User: The surface this nanobody covers is made up mainly of two helical stretches and the loop between them, on an HTH domain-containing protein from Eubacteriales.

Target sequence: MTICRWFWMWQTADELLAGVEHTETKAEQAEKLILDLLADGKQMLSADIDKAAAQRGISARTVRTAKQSLGNKLISERSGTQWLLSLKTE

Starting nanobody: QVQLVESGGGLVQAGGSLRLSCAASGSISSSASMGWYRQAPGKQRELVAAIYGDDIIIYADSVKGRFTLSRDNAKNTVYLQMNSLKPEDTAVYYCNVNQRPNYWGQGTQVTVSS

The predicted pose of the binder on its target:
């Protein structure tokens, strides 16, 4: 209860009080990481991206949010039972 | 084009150590990822360790804390220090340069006896 209340109050208060203030979220950190990993035409297993994020304290749920936020910038390719990710080159 | 020369494999008893080397030459991008994959008989090739950019190193969960990947940029060489080896680490180890296109070494055999 207390941890959930603190977390919720923190995010709500930050949005109300700051207005123009912005701090980088875990999801934004994950987006930057994904872009760095896939730079210059590199291709990676989706699971390996999750491993890299985990080493930096970023949960798999947060990485999923970041992948969704990148949207059509990511190309997903099935390779057997695994998924390969790369960046769209436009 | 890129040429890869792997060395350092062999037979070792469980608990022992080996150090693999992969020297890359040719047209290697400064942003290329380098690393090691392995394939045991009857299994798919799997990531062991890879370095992306200057400071992002990824390890398979099964080797974390036992294997250490390092890179000598002046020599375009990556090293895999393998400590506390187990029989399940037995495989052919392949060097990889991840760029467009991908390049793979011929493989070096690592055998860990119990």
């Amino acid at each position: 209860m207390t941890i959930c209340r603190w977390f919720w109050m923190w995010q709500t208060a930050d949005e109300l009080l700051a207005g123009v203030e912005h701090t980088e979220t875990k999801a934004e950190q994950a987006e930057k990481l994904i872009l760095d990993l896939l730079a210059d035409g590199k291709q990676m297993l989706s699971a390996d991206i999750d491993k890299a994020a985990a080493q930096r304290g970023i949960s798999a749920r947060t990485v999923r949010t970041a992948k969704q936020s990148l949207g059509n910038k990511l190309i997903s390719e099935r390779s057997g039972t695994q998924w390969l990710l790369s960046l769209k080159t436009e | 084009q890129v040429q890869l020369v792997e060395s350092g494999g062999g037979l070792v008893q469980a608990g022992g150590s080996l150090r693999l080397s992969c020297a890359a030459s040719g047209s290697i991008s400064s942003s290329a990822s380098m690393g090691w994959y392995r394939q045991a008989p009857g299994k798919q090739r799997e990531l062991v360790a890879a370095i992306y950019g200057d400071d992002i190193i990824i390890y398979a969960d099964s080797v974390k804390g036992r294997f250490t990947l390092s890179r000598d940029n002046a020599k375009n060489t990556v090293y895999l220090q393998m400590n506390s080896l187990k029989p399940e680490d037995t495989a052919v180890y392949y060097c990889n340069v991840n760029q467009r296109p991908n390049y793979w070494g011929q493989g070096t055999q690592v055998t860990v006896s119990s």

What lies against that surface?

Model: The nanobody's CDR2 rests on the helices, while CDR1 and CDR3 meet the loop around the target's Asp40 to Met44. Numbering is sequential along each chain, not an antibody scheme. All structures and outcomes here come from computation on the modelled interface, not from measurement. Each round is compared with the reference, the best design so far.

User: What does leucine in place of the nanobody's Asn98 do?

Model: It is predicted to weaken binding. Asn98, in CDR3, lies against the target's Lys42 and hydrogen-bonds to the backbone of Gln43. Leucine's side chain cannot make that bond, which may be why the variant has no reliable placement. Asn98 stays.

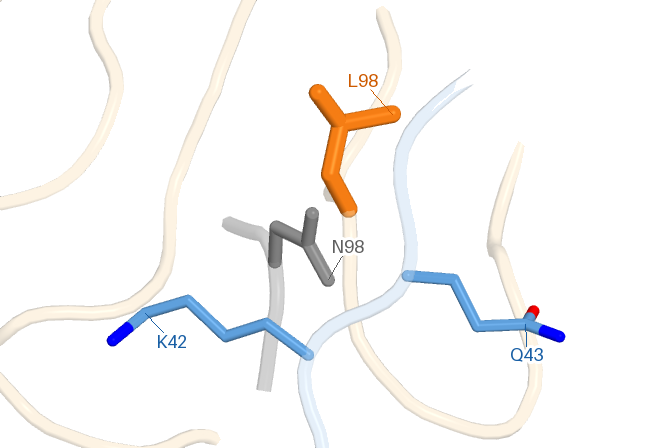
Leucine in place of Asn98 near the target's Lys42 and Gln43, with the old side chain gray, the new one orange and target residues blue. Here and below, any dashes link polar atoms that lie close in one sampled model; only those that persist from model to model count as bonds in the text.

User: And threonine in place of Ser31, with tryptophan in place of Ile57?

Model: Predicted affinity is higher, and the pair enters the reference. In CDR1, threonine keeps serine's hydroxyl, its hydrogen bond and packing with the target's Asp40, and the backbone bond to Lys42. In CDR2, residue 57 only grazes the target's Gln55, before and after. These unchanged contacts do not explain the gain or show which substitution supplies it.

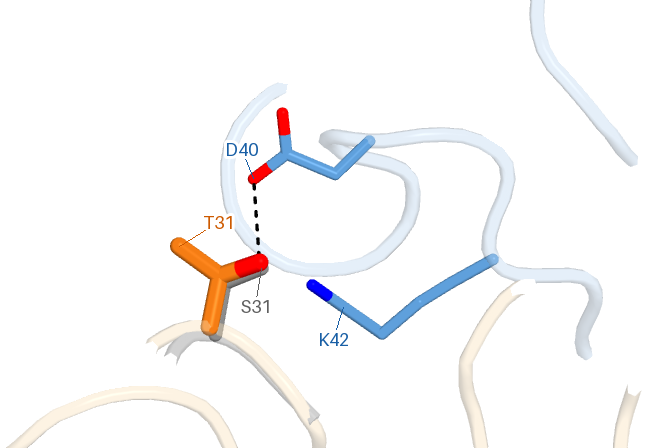
Threonine in place of Ser31, with the target's Asp40 and Lys42.

User: How about aspartate in place of Asn98?

Model: The modelled interaction gets much weaker, and no dependable pose emerges. Aspartate has asparagine's shape but cannot donate a hydrogen bond. Its charge might seem to suit the target's Lys42, yet the link to the Gln43 backbone probably needs the amide.

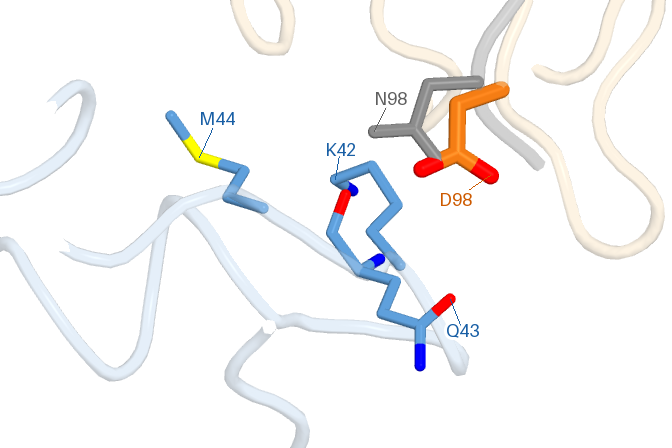
Aspartate in place of Asn98, laid onto the earlier pose, with the target's Lys42, Gln43 and Met44.

User: What about alanine in place of Ser33 and lysine in place of Asp54?

Model: This design is predicted to bind much more tightly and becomes the reference. Residue 33, in CDR1, brushes the target's Lys42 in either form, and residue 54, in CDR2, has no lasting contact. Alanine may suit the hydrocarbon stem of Lys42, or losing a negative charge may help near the target's aspartates, but the contacts settle neither idea.

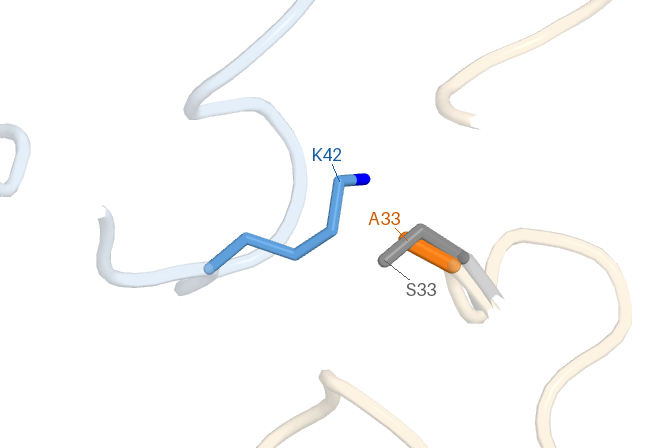
Alanine in place of Ser33, with the target's Lys42.

User: Suppose CDR2 takes arginine in place of both Tyr52 and Ile56?

Model: Predicted affinity is far lower, with no trustworthy pose. Tyr52 rests on the target's Leu37, Lys42 and Met44, and Ile56 on its Leu33 and Leu37. Two positive charges probably suit this largely nonpolar patch poorly, especially with the target's Lys42 and Arg56 nearby.

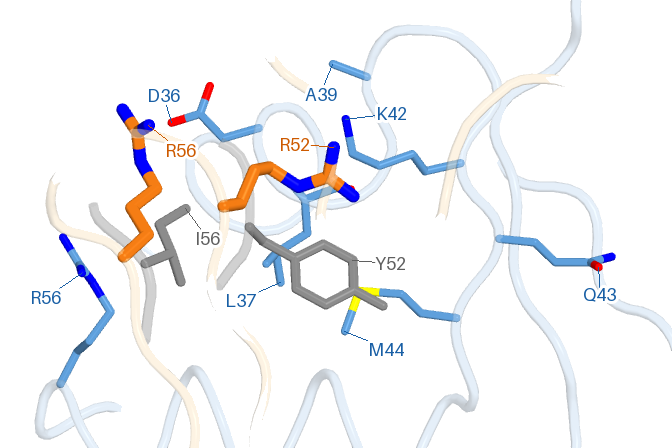
Arginine in place of Tyr52 and Ile56, laid onto the earlier pose, with target residues including Leu37, Lys42, Met44 and Arg56.

User: What happens with valine in place of Ala33?

Model: The variant is predicted to bind far worse. Alanine only just reaches the target's Lys42, while with valine the model finds no convincing placement. Since serine also fits here, the likely problem is too little room for a branched side chain.

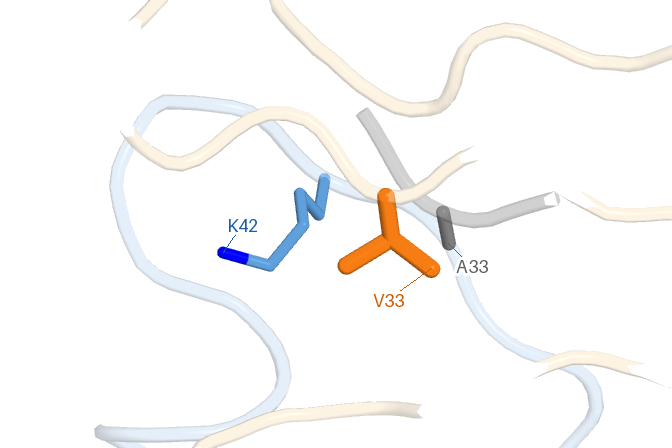
Valine in place of Ala33, with the target's Lys42.

User: And phenylalanine in place of Ile56, with leucine in place of Asn98?

Model: Together they are predicted to weaken binding greatly. Ile56's packing on the target's Leu33 and Leu37 and Asn98's bond to Gln43 give way to an uncertain pose. Leucine was already unfavorable alone, so the ring's share is unclear.

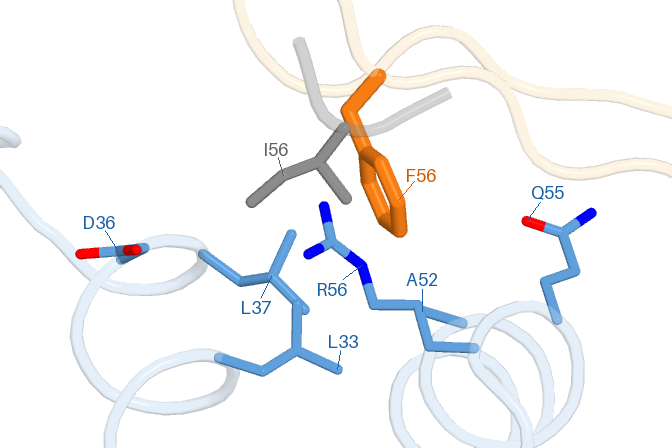
Phenylalanine in place of Ile56, with target residues including Leu33, Asp36, Leu37 and Arg56.

User: How does arginine in place of Tyr52 fare with methionine in place of Ile56?

Model: The modelled interaction gets far weaker, and the nanobody has no settled position. Methionine keeps residue 56 nonpolar for the target's leucines, but that does not rescue the design. Suspicion falls on losing Tyr52's ring from Leu37, Lys42 and Met44, though neither substitution is tested alone.

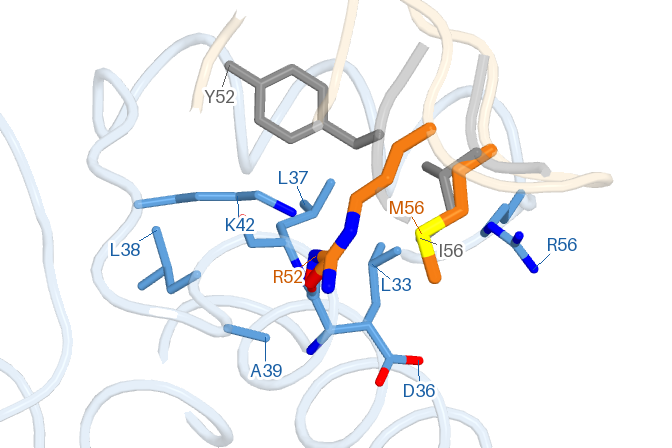
Arginine in place of Tyr52 and methionine in place of Ile56, with target residues including Leu33, Leu37 and Lys42.

User: What of proline in place of Ala33 and arginine in place of Ile58?

Model: The nanobody is predicted to bind much more weakly, without a credible pose. Proline may distort the backbone beside the target's Lys42. Ile58, in CDR2, sits against the target's Lys51 and Ala52, where arginine would bring like charges together. Either could be responsible.

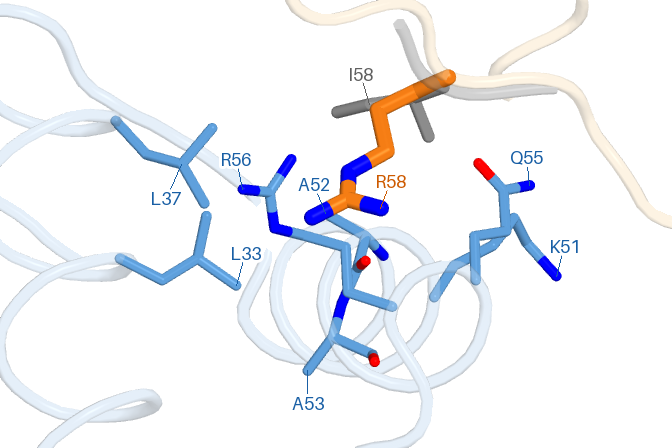
Arginine in place of Ile58, laid onto the earlier pose, with target residues including Lys51, Ala52 and Gln55.

User: And histidine in place of Thr31?

Model: Predicted affinity is lower. Histidine still leans on the target's Asp40 and keeps the backbone bond to Lys42, but the hydrogen bond to Asp40 disappears. Serine and threonine both make it, suggesting that a short hydroxyl side chain has the reach this aspartate needs.

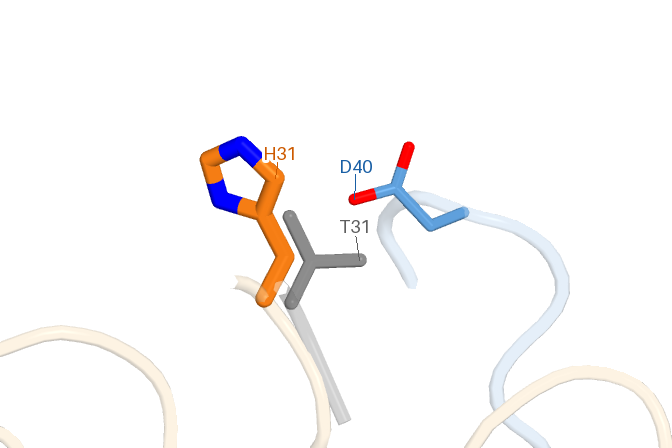
Histidine in place of Thr31, with the target's Asp40.

User: What does glycine in place of Arg100 do?

Model: It is predicted to strengthen binding, so it joins the reference. Arg100, in CDR3, skims the target's Gly41 and Thr89, whereas glycine lightly touches Asp40, Gly41 and Lys42. Elsewhere, the nanobody's framework Lys64 now packs against the target's Gln55. Shedding a long side chain may let the nanobody settle more closely.

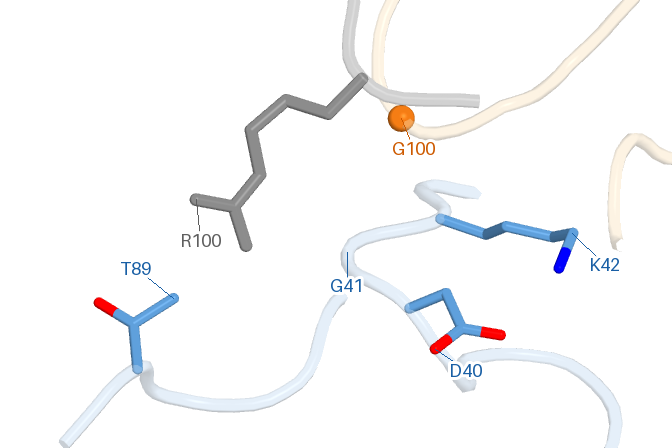
Glycine in place of Arg100, with the target's Asp40, Gly41, Lys42 and Thr89.

User: How about valine in place of Tyr59, with aspartate in place of Asn98?

Model: The pair is predicted to bind much worse, and its placement is unreliable. Tyr59, at the end of CDR2, bonds to the target's Gln55 through its backbone, which valine could in principle also do. Aspartate's inability to stand in for Asn98 at the target's Gln43 could account for the loss by itself.

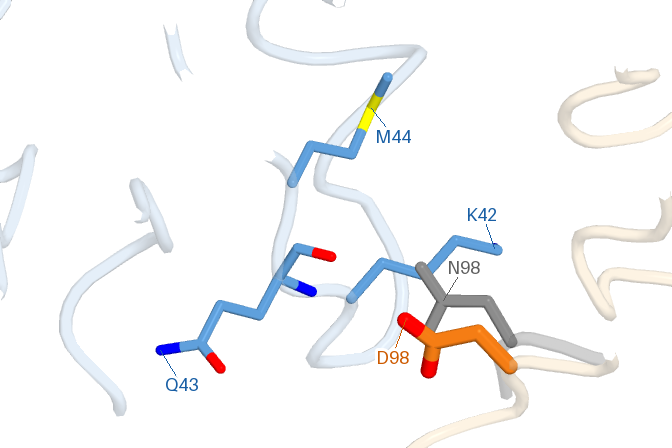
Aspartate in place of Asn98, laid onto the earlier pose, with the target's Lys42, Gln43 and Met44.

User: And lysine in place of Thr31, with leucine in place of Gly100?

Model: The modelled interaction gets weaker. Lysine keeps the backbone bond to the target's Lys42 and lies against Asp40, but loses the hydrogen bond there despite its opposite charge. Leucine no longer brushes Lys42, and the nanobody's framework Tyr37 loses a hydrogen bond to the target's Asp48, hinting at a wider shift.

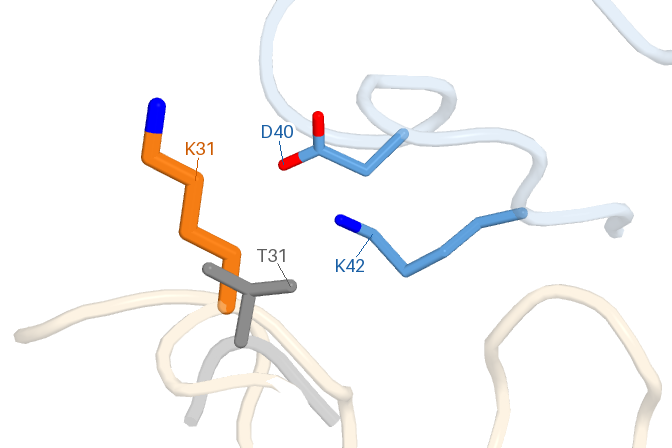
Lysine in place of Thr31, with the target's Asp40 and Lys42.

User: What about isoleucine in place of Thr31 and glutamine in place of Gly100?

Model: Predicted affinity is much lower. Isoleucine packs against the target's Ala39 and Asp40 and keeps the backbone bond to Lys42, but has no hydroxyl. The nanobody's Ser29 bonds to Asp40 instead, apparently without making up the loss. Glutamine grazes only Asp40 and Gly41, and the bond from the nanobody's Tyr37 to Asp48 goes again.

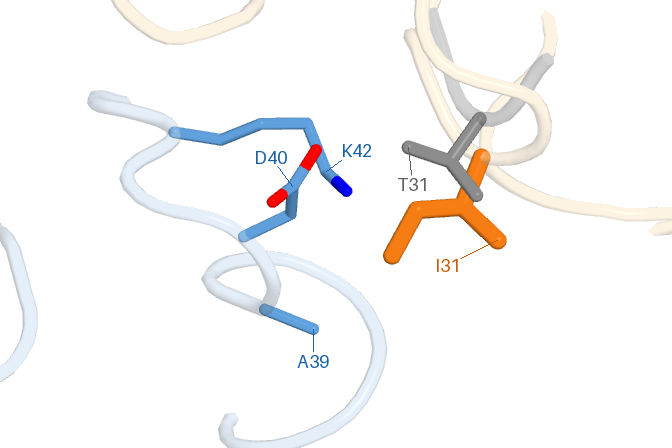
Isoleucine in place of Thr31, with the target's Ala39, Asp40 and Lys42.

User: And histidine in place of Thr31, with threonine in place of Ile58?

Model: This combination is predicted to bind far more weakly, with no clear pose. Histidine alone gave up the bond to the target's Asp40 but stayed docked. The larger drop suggests that smaller, more polar threonine also covers the target's Lys51 and Ala52 less well, although the reference has changed since that round.

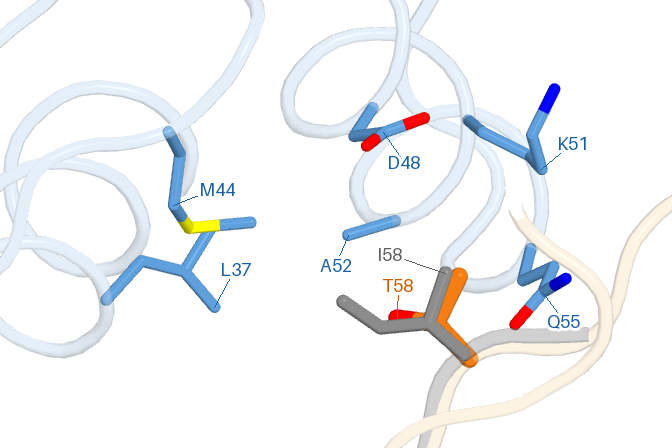
Threonine in place of Ile58, laid onto the earlier pose, with target residues including Lys51 and Ala52.

User: What follows from glutamate in place of Tyr52 and isoleucine in place of Trp57?

Model: They are predicted to weaken binding sharply, leaving the pose in doubt. Trp57 only skims the target's Gln55 and Arg56, and the starting design docks with isoleucine there. The likelier cause is trading Tyr52's broad ring for a charge against the target's Leu37 and Met44, even with Lys42 close by.

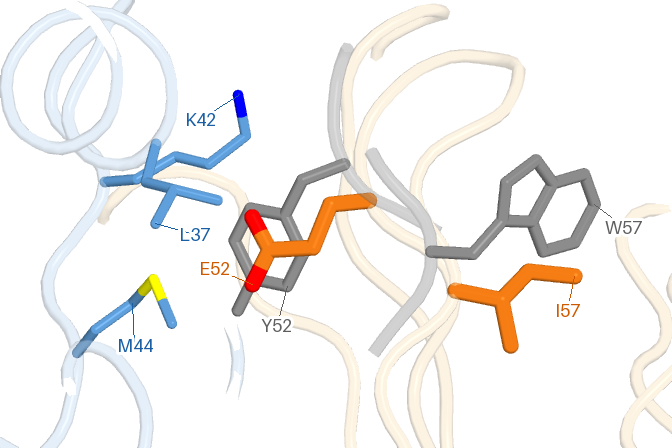
Glutamate in place of Tyr52 and isoleucine in place of Trp57, with the target's Leu37, Lys42 and Met44.

User: How about glutamine in place of Tyr59, with leucine in place of Asn98?

Model: The modelled interaction gets much weaker. Without a reliable pose, neither residue 59's backbone bond to the target's Gln55 nor residue 98's packing on Lys42 can be confirmed. Leucine again removes the amide that reaches Gln43, so glutamine's own effect stays unknown.

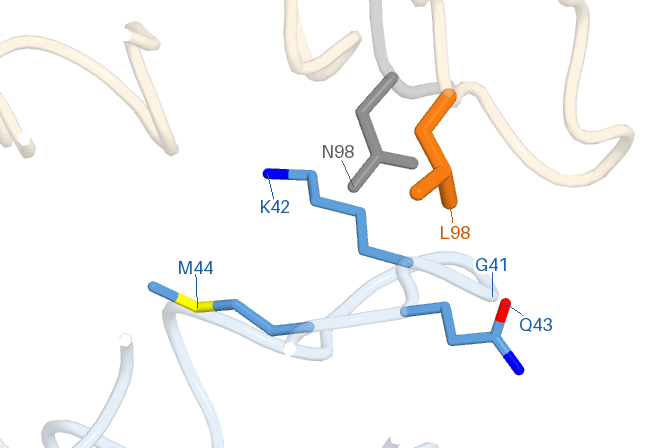
Leucine in place of Asn98, with the target's Gly41, Lys42, Gln43 and Met44.

User: And tyrosine in place of Ile56?

Model: It is predicted to bind far worse. Like isoleucine, tyrosine packs against the target's Leu33, Asp36, Leu37 and Arg56, and it even adds a hydrogen bond to Asp36. The contacts do not explain the drop; perhaps the ring fits less snugly, or burying its hydroxyl costs more than the bond returns.

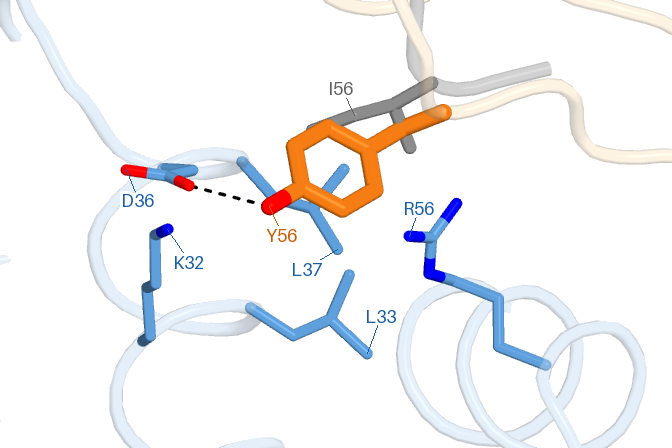
Tyrosine in place of Ile56, with the target's Lys32, Leu33, Asp36, Leu37 and Arg56.

User: What about tyrosine in place of Ile56 together with arginine in place of Gln99?

Model: Predicted affinity is again far lower. Tyrosine makes the same contacts, and CDR3 residue 99 just grazes the target's Asp40 either way. The nanobody's Ala33 stops packing on Lys42, and its Tyr37 loses the bond to Asp48. Arginine evidently does not offset the tyrosine.

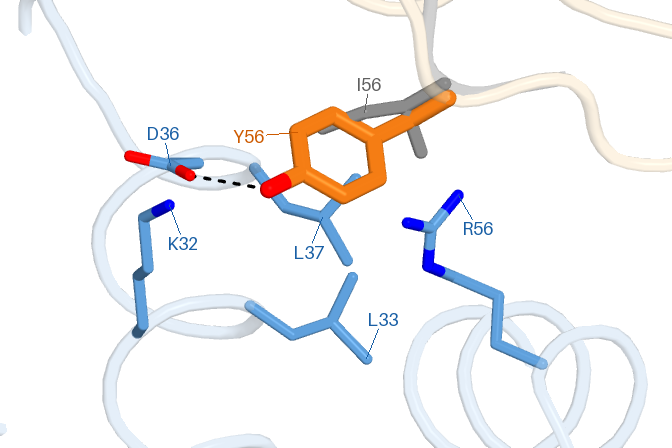
Tyrosine in place of Ile56, shown with the target's Lys32, Leu33, Asp36, Leu37 and Arg56.

User: Which design comes out best?

Model: The one carrying Thr31, Ala33, Lys54, Trp57 and Gly100. It is predicted to bind much more tightly than the start, with moderate confidence in the modelled interface.

Its sequence: QVQLVESGGGLVQAGGSLRLSCAASGSISSTAAMGWYRQAPGKQRELVAAIYGKDIWIYADSVKGRFTLSRDNAKNTVYLQMNSLKPEDTAVYYCNVNQGPNYWGQGTQVTVSS

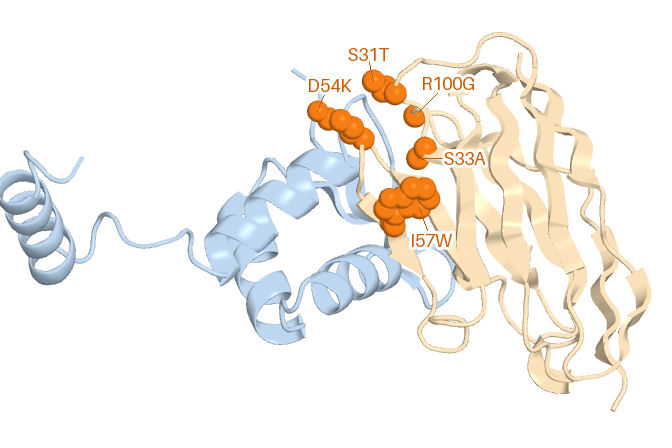
The final complex, with the target pale blue, the nanobody pale orange and side chains that differ from the start as orange spheres.

User: So what does this target want from a binder?

Model: Along the target's loop, the predictions favor small, precisely placed side chains on the nanobody: a hydroxyl at 31 for Asp40, alanine at 33 against Lys42, asparagine at 98 for the Gln43 backbone, and glycine at 100.

Toward the helices they favor nonpolar packing, with the nanobody's Tyr52 on Leu37, Lys42 and Met44, its Ile56 on Leu33 and Leu37, and its Ile58 on Lys51 and Ala52. Support comes from the nanobody's Tyr37 and Leu47 at Asp48, Tyr59 and Lys64 at Gln55, and Gln44 at Thr81. Its Lys54 and Trp57 arrived in favorable pairs, so their own value is uncertain.

The predictions argue against bulk at nanobody position 33, a ring at 56, losing the hydroxyl at 31 or the amide at 98, and, on the evidence of paired substitutions only, charges at 52, 56 or 58.